Q: The target is a DUF4054 domain-containing protein from Bacillota: MVYVDSTYYTNNYGGKLVKSDDFIRLSSMATAYINQITMGRITDDVIDPVKMATCAVMDELFKQEKGPEIASESAGKESRSYVASGKSNEQKLNEAARVWLASTGLLYRGLE

The starting binder is a nanobody, numbered sequentially along its chain: QVQLQESGGGLVQAGGSLRLSCAASGTIFSNDFRGWYRQAPGKEREFVATIDSGGITYYADSVKGRFTISRDNAKNTVYLQMNSLKPEDTAVYYCAVIELGFSFRYYWGQGTQVTVSS

In silico complex, binder last:
């Protein structure tokens, strides 16, 4: 079971990256991620933020699959740069979800 | 840390078959997707097939009906049976493990070349 269908992704979220070939797979993966970070506590009163978070996670997963990440930290970076120079793939995924879920109380560790 | 070892690539004539294997070692995940992606020269990496921990499979339209993904959780290994190969299947094939959890991330193998001659 997934939180969104392709109509919601395109029309409500306005998504443009994920196409029909990738939709079912990425929506399933994004749903698994959302369920994990919310610990399965999703109820009807927060379903709209959850749907939006699912779509945002789908876009991020799509980007991560498209090839070797270009080393964005090459310009001016020096120290323990993975922390200072750019976000890890895991941080990007979390932040995509947090845009929509941070105020819902579903992310218990929202004090990050 | 996860390490991925791909095998089974090579040169094959059009219409032929190959079977790819990817053994994972290190941390074992209770909930993950395992899969295969491919990258031809000058193109972005593209999805080929994945299988989740419950055995649900997903395929790109271009390979549906010709490729079969399976997994053996006891051996921590994912397989891709590739039948009816076409020259357009020529690519480097990458094994992936997609951890489903708080750290949710992709782990990638180094890739194995598949070349399909006409």
């Amino acid at each position: 079971m997934v939180y969104v269908d392709s109509t919601y992704y395109t029309n409500n979220y306005g998504g443009k990256l994920v196409k029909s070939d990738d939709f079912i797979r990425l929506s399933s993966m994004a749903t698994a991620y959302i369920n994990q970070i919310t610990m399965g506590r999703i109820t009807d009163d927060v379903i709209d933020p959850v749907k939006m978070a699912t779509c945002a996670v789908m876009d991020e997963l799509f980007k991560q699959e498209k090839g070797p990440e270009i080393a964005s930290e090459s310009a001016g970076k020096e120290s323990r740069s993975y922390v200072a120079s750019g976000k890890s793939n895991e941080q990007k995924l979390n932040e995509a979800a947090r845009v929509w879920l941070a105020s819902t109380g579903l992310l218990y560790r929202g004090l990050e | 840390q996860v390490q991925l070892q791909e095998s089974g690539g090579g040169l094959v004539q059009a219409g032929g078959s190959l079977r790819l294997s990817c053994a994972a070692s290190g941390t074992i995940f209770s909930n993950d997707f395992r899969g295969w992606y491919r990258q031809a020269p000058g193109k972005e990496r593209e999805f080929v097939a994945t299988i989740d921990s419950g055995g649900i499979t997903y395929y790109a339209d271009s390979v549906k009906g010709r490729f079969t993904i399976s997994r053996d959780n006891a051996k921590n290994t994912v397989y891709l049976q590739m039948n009816s190969l076409k020259p357009e299947d020529t690519a480097v094939y990458y094994c992936a493990v997609i951890e489903l959890g708080f750290s949710f991330r992709y782990y990638w193998g180094q890739g194995t070349q598949v070349t399909v001659s006409s």

Where do they meet?

A: Mostly on the target's helices. Hydrophobic Met29, Ala32, Tyr33, Leu61 and Leu93 lie among polar residues such as Arg25, Ser28, Gln36, Gln64, Glu65 and Glu90. The nanobody engages this surface with its three CDR loops and part of its framework. All structures and outcomes here are model predictions, not experimental measurements.

Q: Would swapping the parent sequence for the F104T mutant improve our hit?

A: No, a large predicted setback. Phe104, in CDR3, rests against the target's Tyr33, Leu61 and Leu93, and with threonine no reliable binding arrangement emerges. This parent apparently depends on the ring to cover that hydrophobic patch.

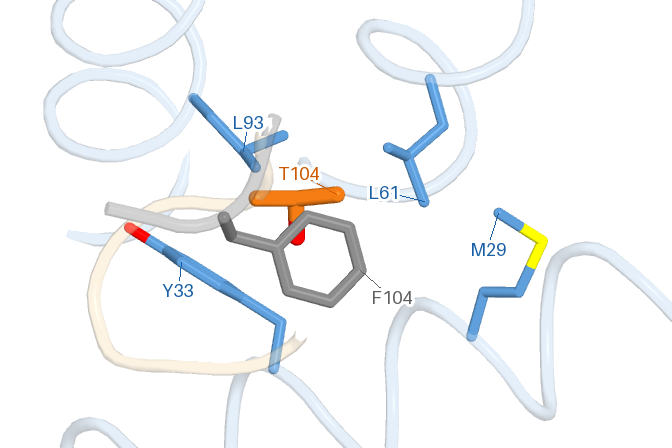
F104T overlaid on the parent's pose near target Tyr33, Leu61 and Leu93, with the old side chain gray, the new one orange and target residues blue. Only one of the repeated predictions is pictured each time, with dashes for its possible hydrogen bonds; the text counts only contacts that most of the models share.

Q: Does L100Y improve complementarity at the interface?

A: No, predicted binding is essentially unchanged. Either side chain at this CDR3 position meets the target's Ala32. The pose shifts, so binder Phe33 also reaches Ala32, while binder Tyr106 stops leaning on target Glu65.

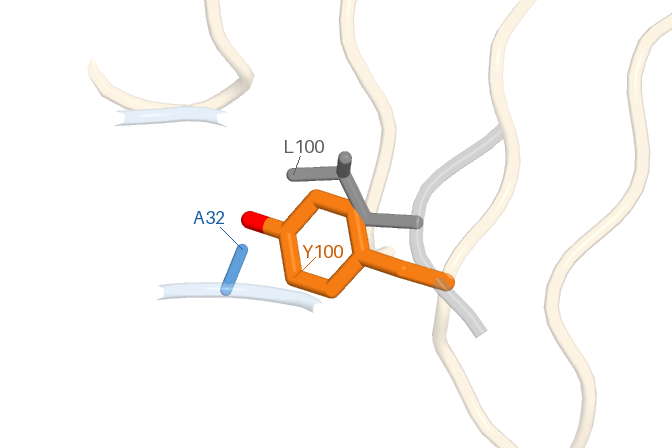
L100Y beside target Ala32.

Q: Is F33W+F104Y positive, negative or null for affinity?

A: Strongly negative, by prediction. Phe33, in CDR1, sits against target Met29, and Phe104 covers the hydrophobic patch. With both enlarged, the complex has no dependable pose, and the effects cannot be separated here.

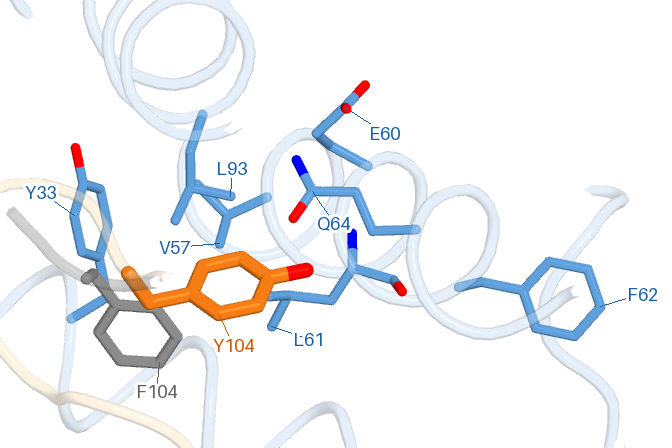
F104Y from the double mutant, overlaid on the parent's pose near target Tyr33, Leu61 and Leu93.

Q: Could you check whether F102L gives the target a stronger partner?

A: An equivalent one is predicted. Phe102, in CDR3, only grazes target Gln36, and leucine makes a backbone hydrogen bond there. A few contacts appear elsewhere, including binder Tyr37 to target Arg25, without evident benefit.

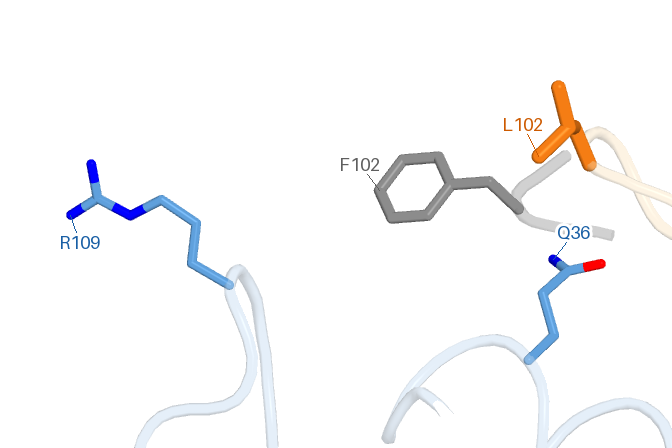
F102L near target Gln36 and Arg109.

Q: Give me a call on F102L+Y106A: keep, cut or indifferent?

A: Cut; predicted binding worsens greatly, and the pose becomes uncertain. Tyr106, in CDR3, lies against the target's Met29, Leu61, Gln64 and Glu65, hydrogen-bonding to Glu65. Since F102L alone is neutral, shrinking this ring to a methyl group is the likely cause.

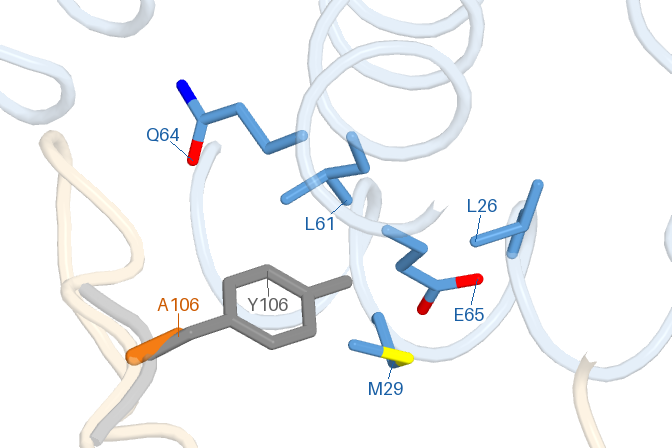
Y106A overlaid on the parent's pose near target Met29, Leu61, Gln64 and Glu65.

Q: Would F104Y alone improve on the parent sequence?

A: No, a predicted setback, again without a trustworthy pose. The added hydroxyl may fit poorly among the target's Tyr33, Leu61 and Leu93. This edit probably accounts for part of the loss with F33W+F104Y.

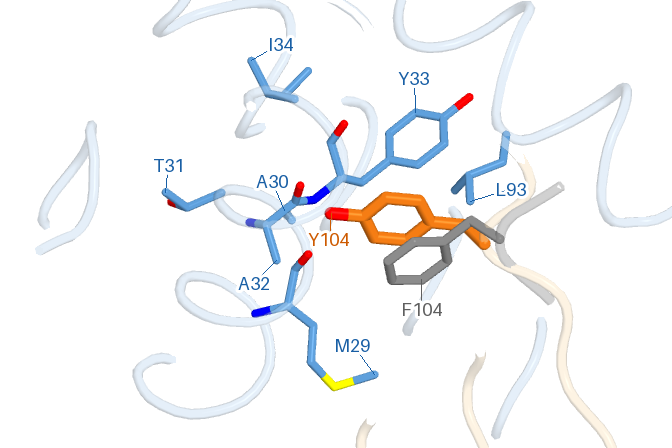
F104Y overlaid on the parent's pose near target Met29, Tyr33 and Leu93.

Q: Does Y106W make the interface more complementary?

A: Yes, predicted binding improves, and this mutant becomes the parent sequence. Tryptophan retains contact with the target's Met29, Gln64 and Glu65, leaves Leu61, and moves the hydrogen bond from Glu65 to Gln64. Its broad ring and NH donor plausibly suit this partly polar surface, even though binder Glu44 loses contact with target Lys66 and binder Arg45 loses a hydrogen bond to Glu65's backbone.

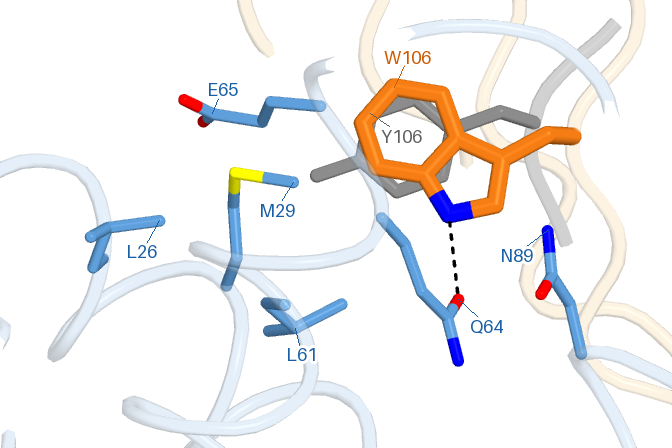
Y106W among target Met29, Leu61, Gln64 and Glu65.

Q: How would you rate L100I+G101I for affinity?

A: Negative, most likely, in the model. Leu100 now only brushes the target's Ala32 and Gln36, while Gly101 forms a backbone hydrogen bond to Gln36. In the mutant that bond passes to Ile100, and Ile101 hardly reaches Gln36. Losing glycine's flexibility could matter, but neither edit is isolated.

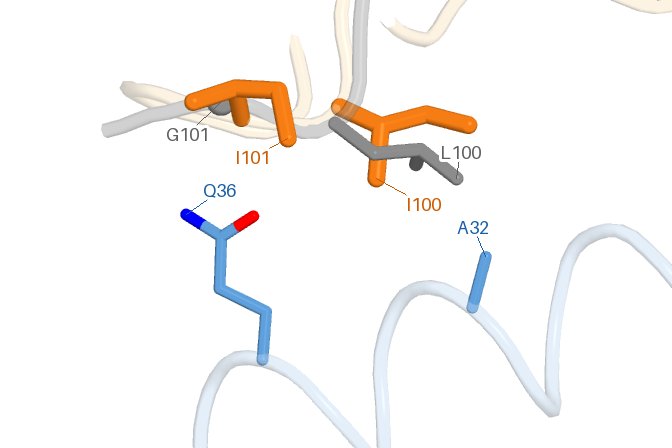
L100I+G101I beside target Ala32 and Gln36.

Q: Does L100I+F104T give the target a stronger partner?

A: Yes, a stronger one is predicted, and both edits enter the parent sequence. Ile100 settles against the target's Ala32 and Tyr33. Thr104 keeps Tyr33 and Leu93 but gives up Leu61, and binder Ser103 gains a hydrogen bond to target Glu90. F104T is very costly in the starting design, so Ile100, Trp106 or both may make the smaller residue workable.

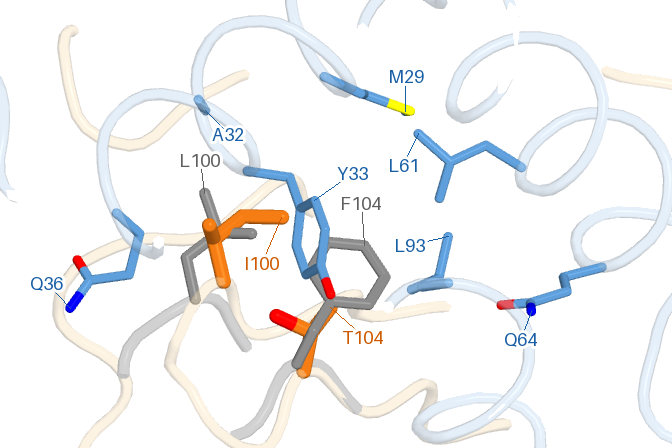
L100I+F104T near target Ala32, Tyr33, Leu61 and Leu93.

Q: What is your call on F33V+G101S?

A: Cut; computed binding worsens. Binder Phe33 lies against the target's Ser28 and Met29, whereas valine scarcely reaches Met29, and binder Tyr58 stops resting on Ser28. Ser101, like glycine, only skims target Tyr33 and Gln36. The lost packing is a plausible cause, though serine may contribute.

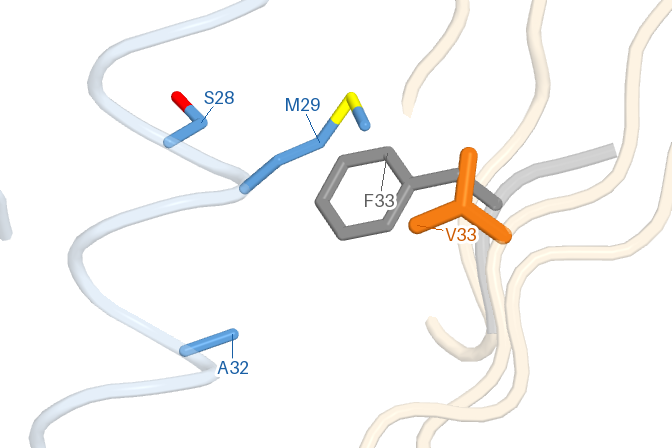
F33V from the double mutant, near target Ser28, Met29 and Ala32.

Q: Would swapping in G101Y improve our hit?

A: No, a large predicted setback. Tyrosine makes only glancing contact with target Gln36, and binder Ser103 trades its hydrogen bond to target Glu90 for simple contact. Every mutant replacing Gly101 fares worse, suggesting that the loop needs glycine's backbone freedom.

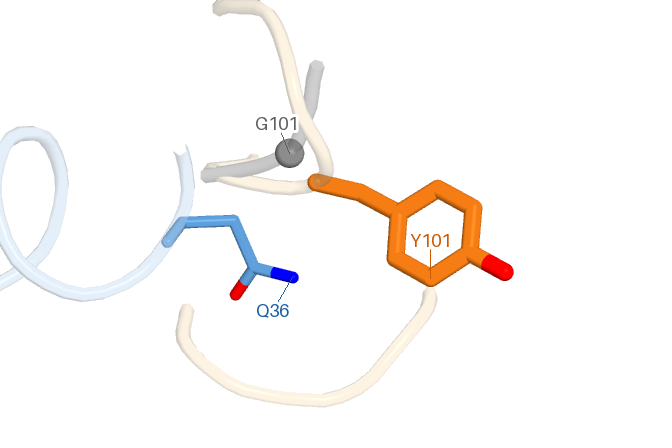
G101Y beside target Gln36.

Q: Does F102L improve complementarity in this parent?

A: No, modelled binding stays about the same. Here Phe102 lies against the target's Ile37 and Met39, while leucine just grazes Gln36. Those ring contacts seem dispensable.

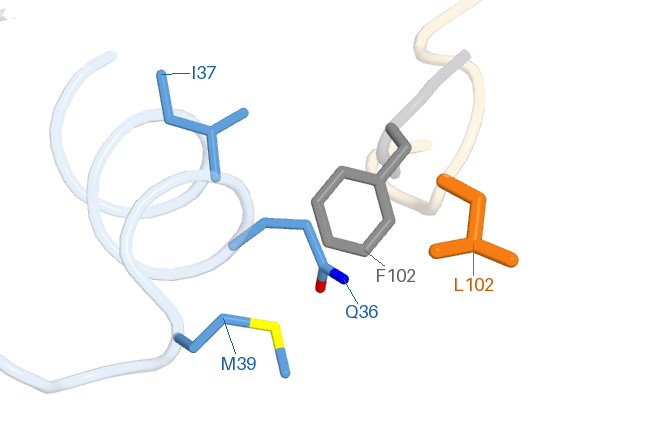
F102L near target Gln36, Ile37 and Met39.

Q: Is W106R positive, negative or null?

A: Strongly negative for predicted affinity, with no convincing pose. Trp106 contacts the target's Gln64 and Glu65 and hydrogen-bonds to Gln64. Arginine could in principle pair with the glutamate, but charge apparently cannot replace a rigid aromatic face.

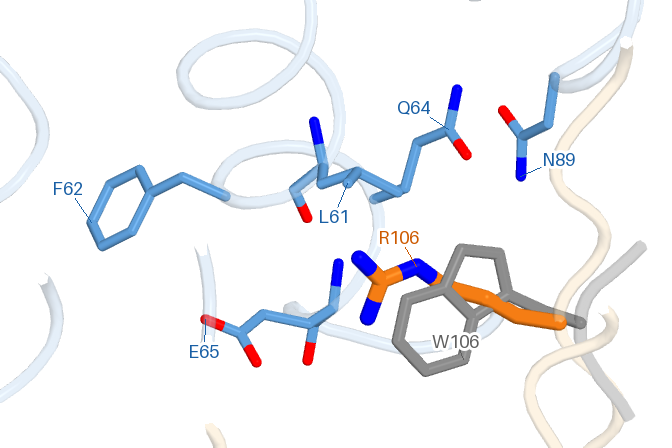
W106R overlaid on the parent's pose near target Leu61, Gln64 and Glu65.

Q: Could you check whether Y58R makes a stronger partner?

A: It is predicted to make a far weaker one, lacking a well-defined pose. Tyr58, in CDR2, lies along the target's Ile24, Arg25 and Ser28 and hydrogen-bonds to Ser28. Arginine removes the ring and may be repelled by Arg25.

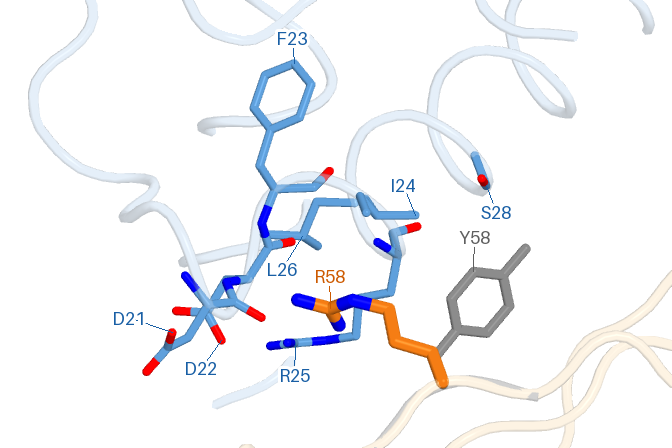
Y58R overlaid on the parent's pose near target Ile24, Arg25 and Ser28.

Q: Keep, cut or indifferent on F102W+W106F?

A: Cut; predicted binding worsens sharply. Trp102 leaves the target's Ile37 and Met39 and only brushes Gln36. Phe106 contacts target Leu61, Gln64 and Glu65 but cannot donate the hydrogen bond to Gln64, and binder Ser103 loses its bond to target Glu90. The missing donor is a reasonable suspect, although Trp102 could share the blame.

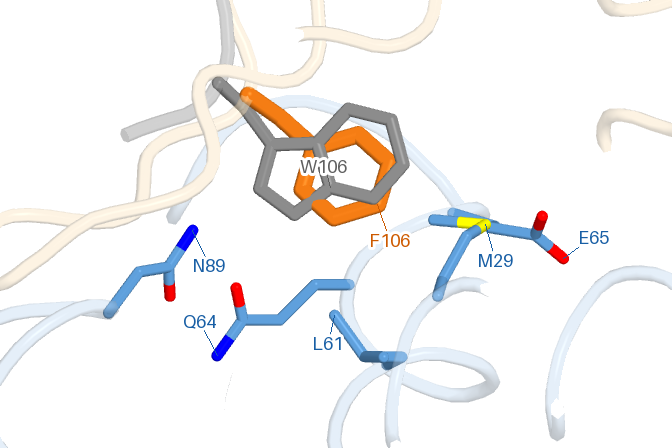
W106F from the double mutant, near target Leu61, Gln64 and Glu65.

Q: Would the I98F mutant improve our hit?

A: Yes, a predicted improvement, and it becomes the parent sequence. Ile98, in CDR3, scarcely reaches target Leu61, whereas phenylalanine spans Met29, Leu61 and Leu93. Binder Thr104 leaves Leu93 for target Glu90, gaining a backbone hydrogen bond. The new ring appears to fill hydrophobic space that Phe104 once covered.

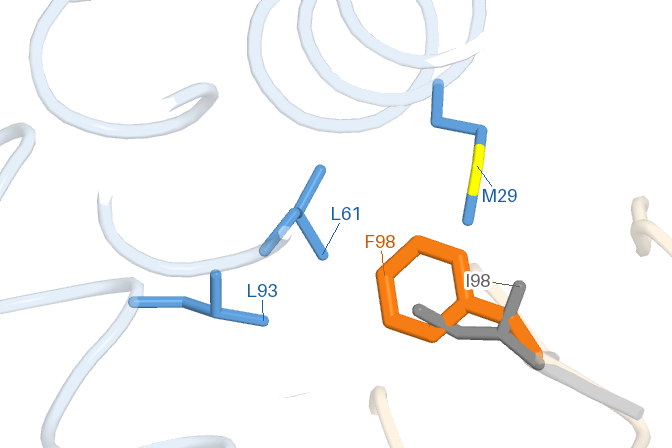
I98F among target Met29, Leu61 and Leu93.

Q: Does F102M improve the fit?

A: No, predicted binding is about level. Phenylalanine and methionine both merely skim the target's Gln36 and Glu90, so little is gained or lost.

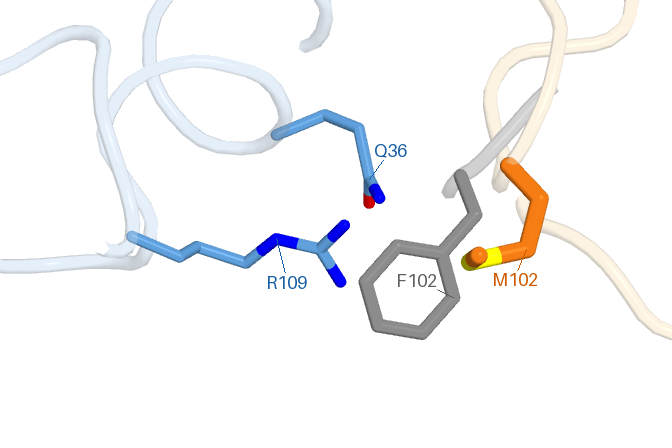
F102M near target Gln36 and Arg109.

Q: How does F102E rate for affinity?

A: Null, most likely, according to the prediction. Glutamate has the same faint contacts with target Gln36 and Glu90. Tolerance of even a charge suggests that this side chain is largely exposed to solvent.

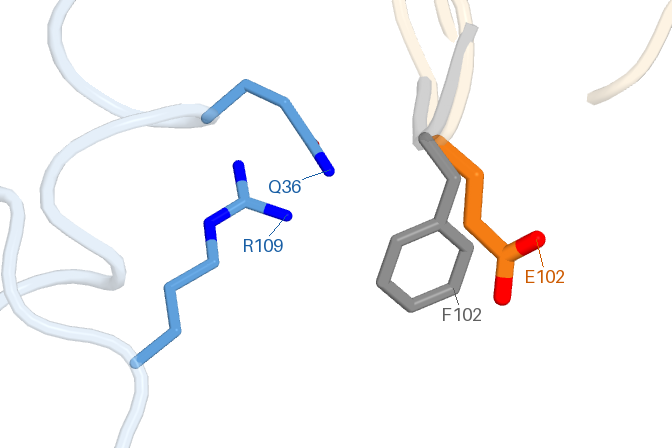
F102E near target Gln36 and Arg109.

Q: Which design comes out best overall?

A: The one carrying I98F+L100I+F104T+Y106W, which has a confidently modelled interface and is predicted to bind far better than the start: QVQLQESGGGLVQAGGSLRLSCAASGTIFSNDFRGWYRQAPGKEREFVATIDSGGITYYADSVKGRFTISRDNAKNTVYLQMNSLKPEDTAVYYCAVFEIGFSTRWYWGQGTQVTVSS

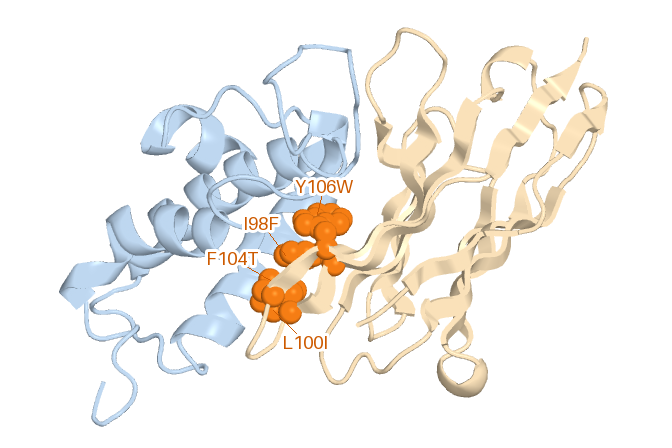
The whole final complex, with the target pale blue, the binder pale orange and side chains differing from the start as orange spheres.

Q: What does this target want from a binder?

A: The predictions favor aromatic cover for its hydrophobic center and hydrogen bonds along the polar rim. Binder Phe98 covers target Met29, Leu61 and Leu93, and binder Phe33 rests on Ser28 and Met29. Position 106 does best with a large ring that can donate a hydrogen bond, tryptophan reaching target Gln64. Binder Tyr58 supplies a ring and hydroxyl at target Arg25 and Ser28.

Binder Ile100 and Thr104 are favored as a pair alongside Trp106, meeting the target's Ala32, Tyr33, Gln36 and Glu90. The unedited framework adds a hydrogen bond from Tyr37 to target Glu65 and a salt bridge from Glu44 to target Lys66. Position 102 accepts phenylalanine, leucine, methionine or glutamate.

The predictions argue against replacing Gly101, putting arginine at 58 or 106, shrinking 106 to alanine, and changing Phe104 on its own in the starting design.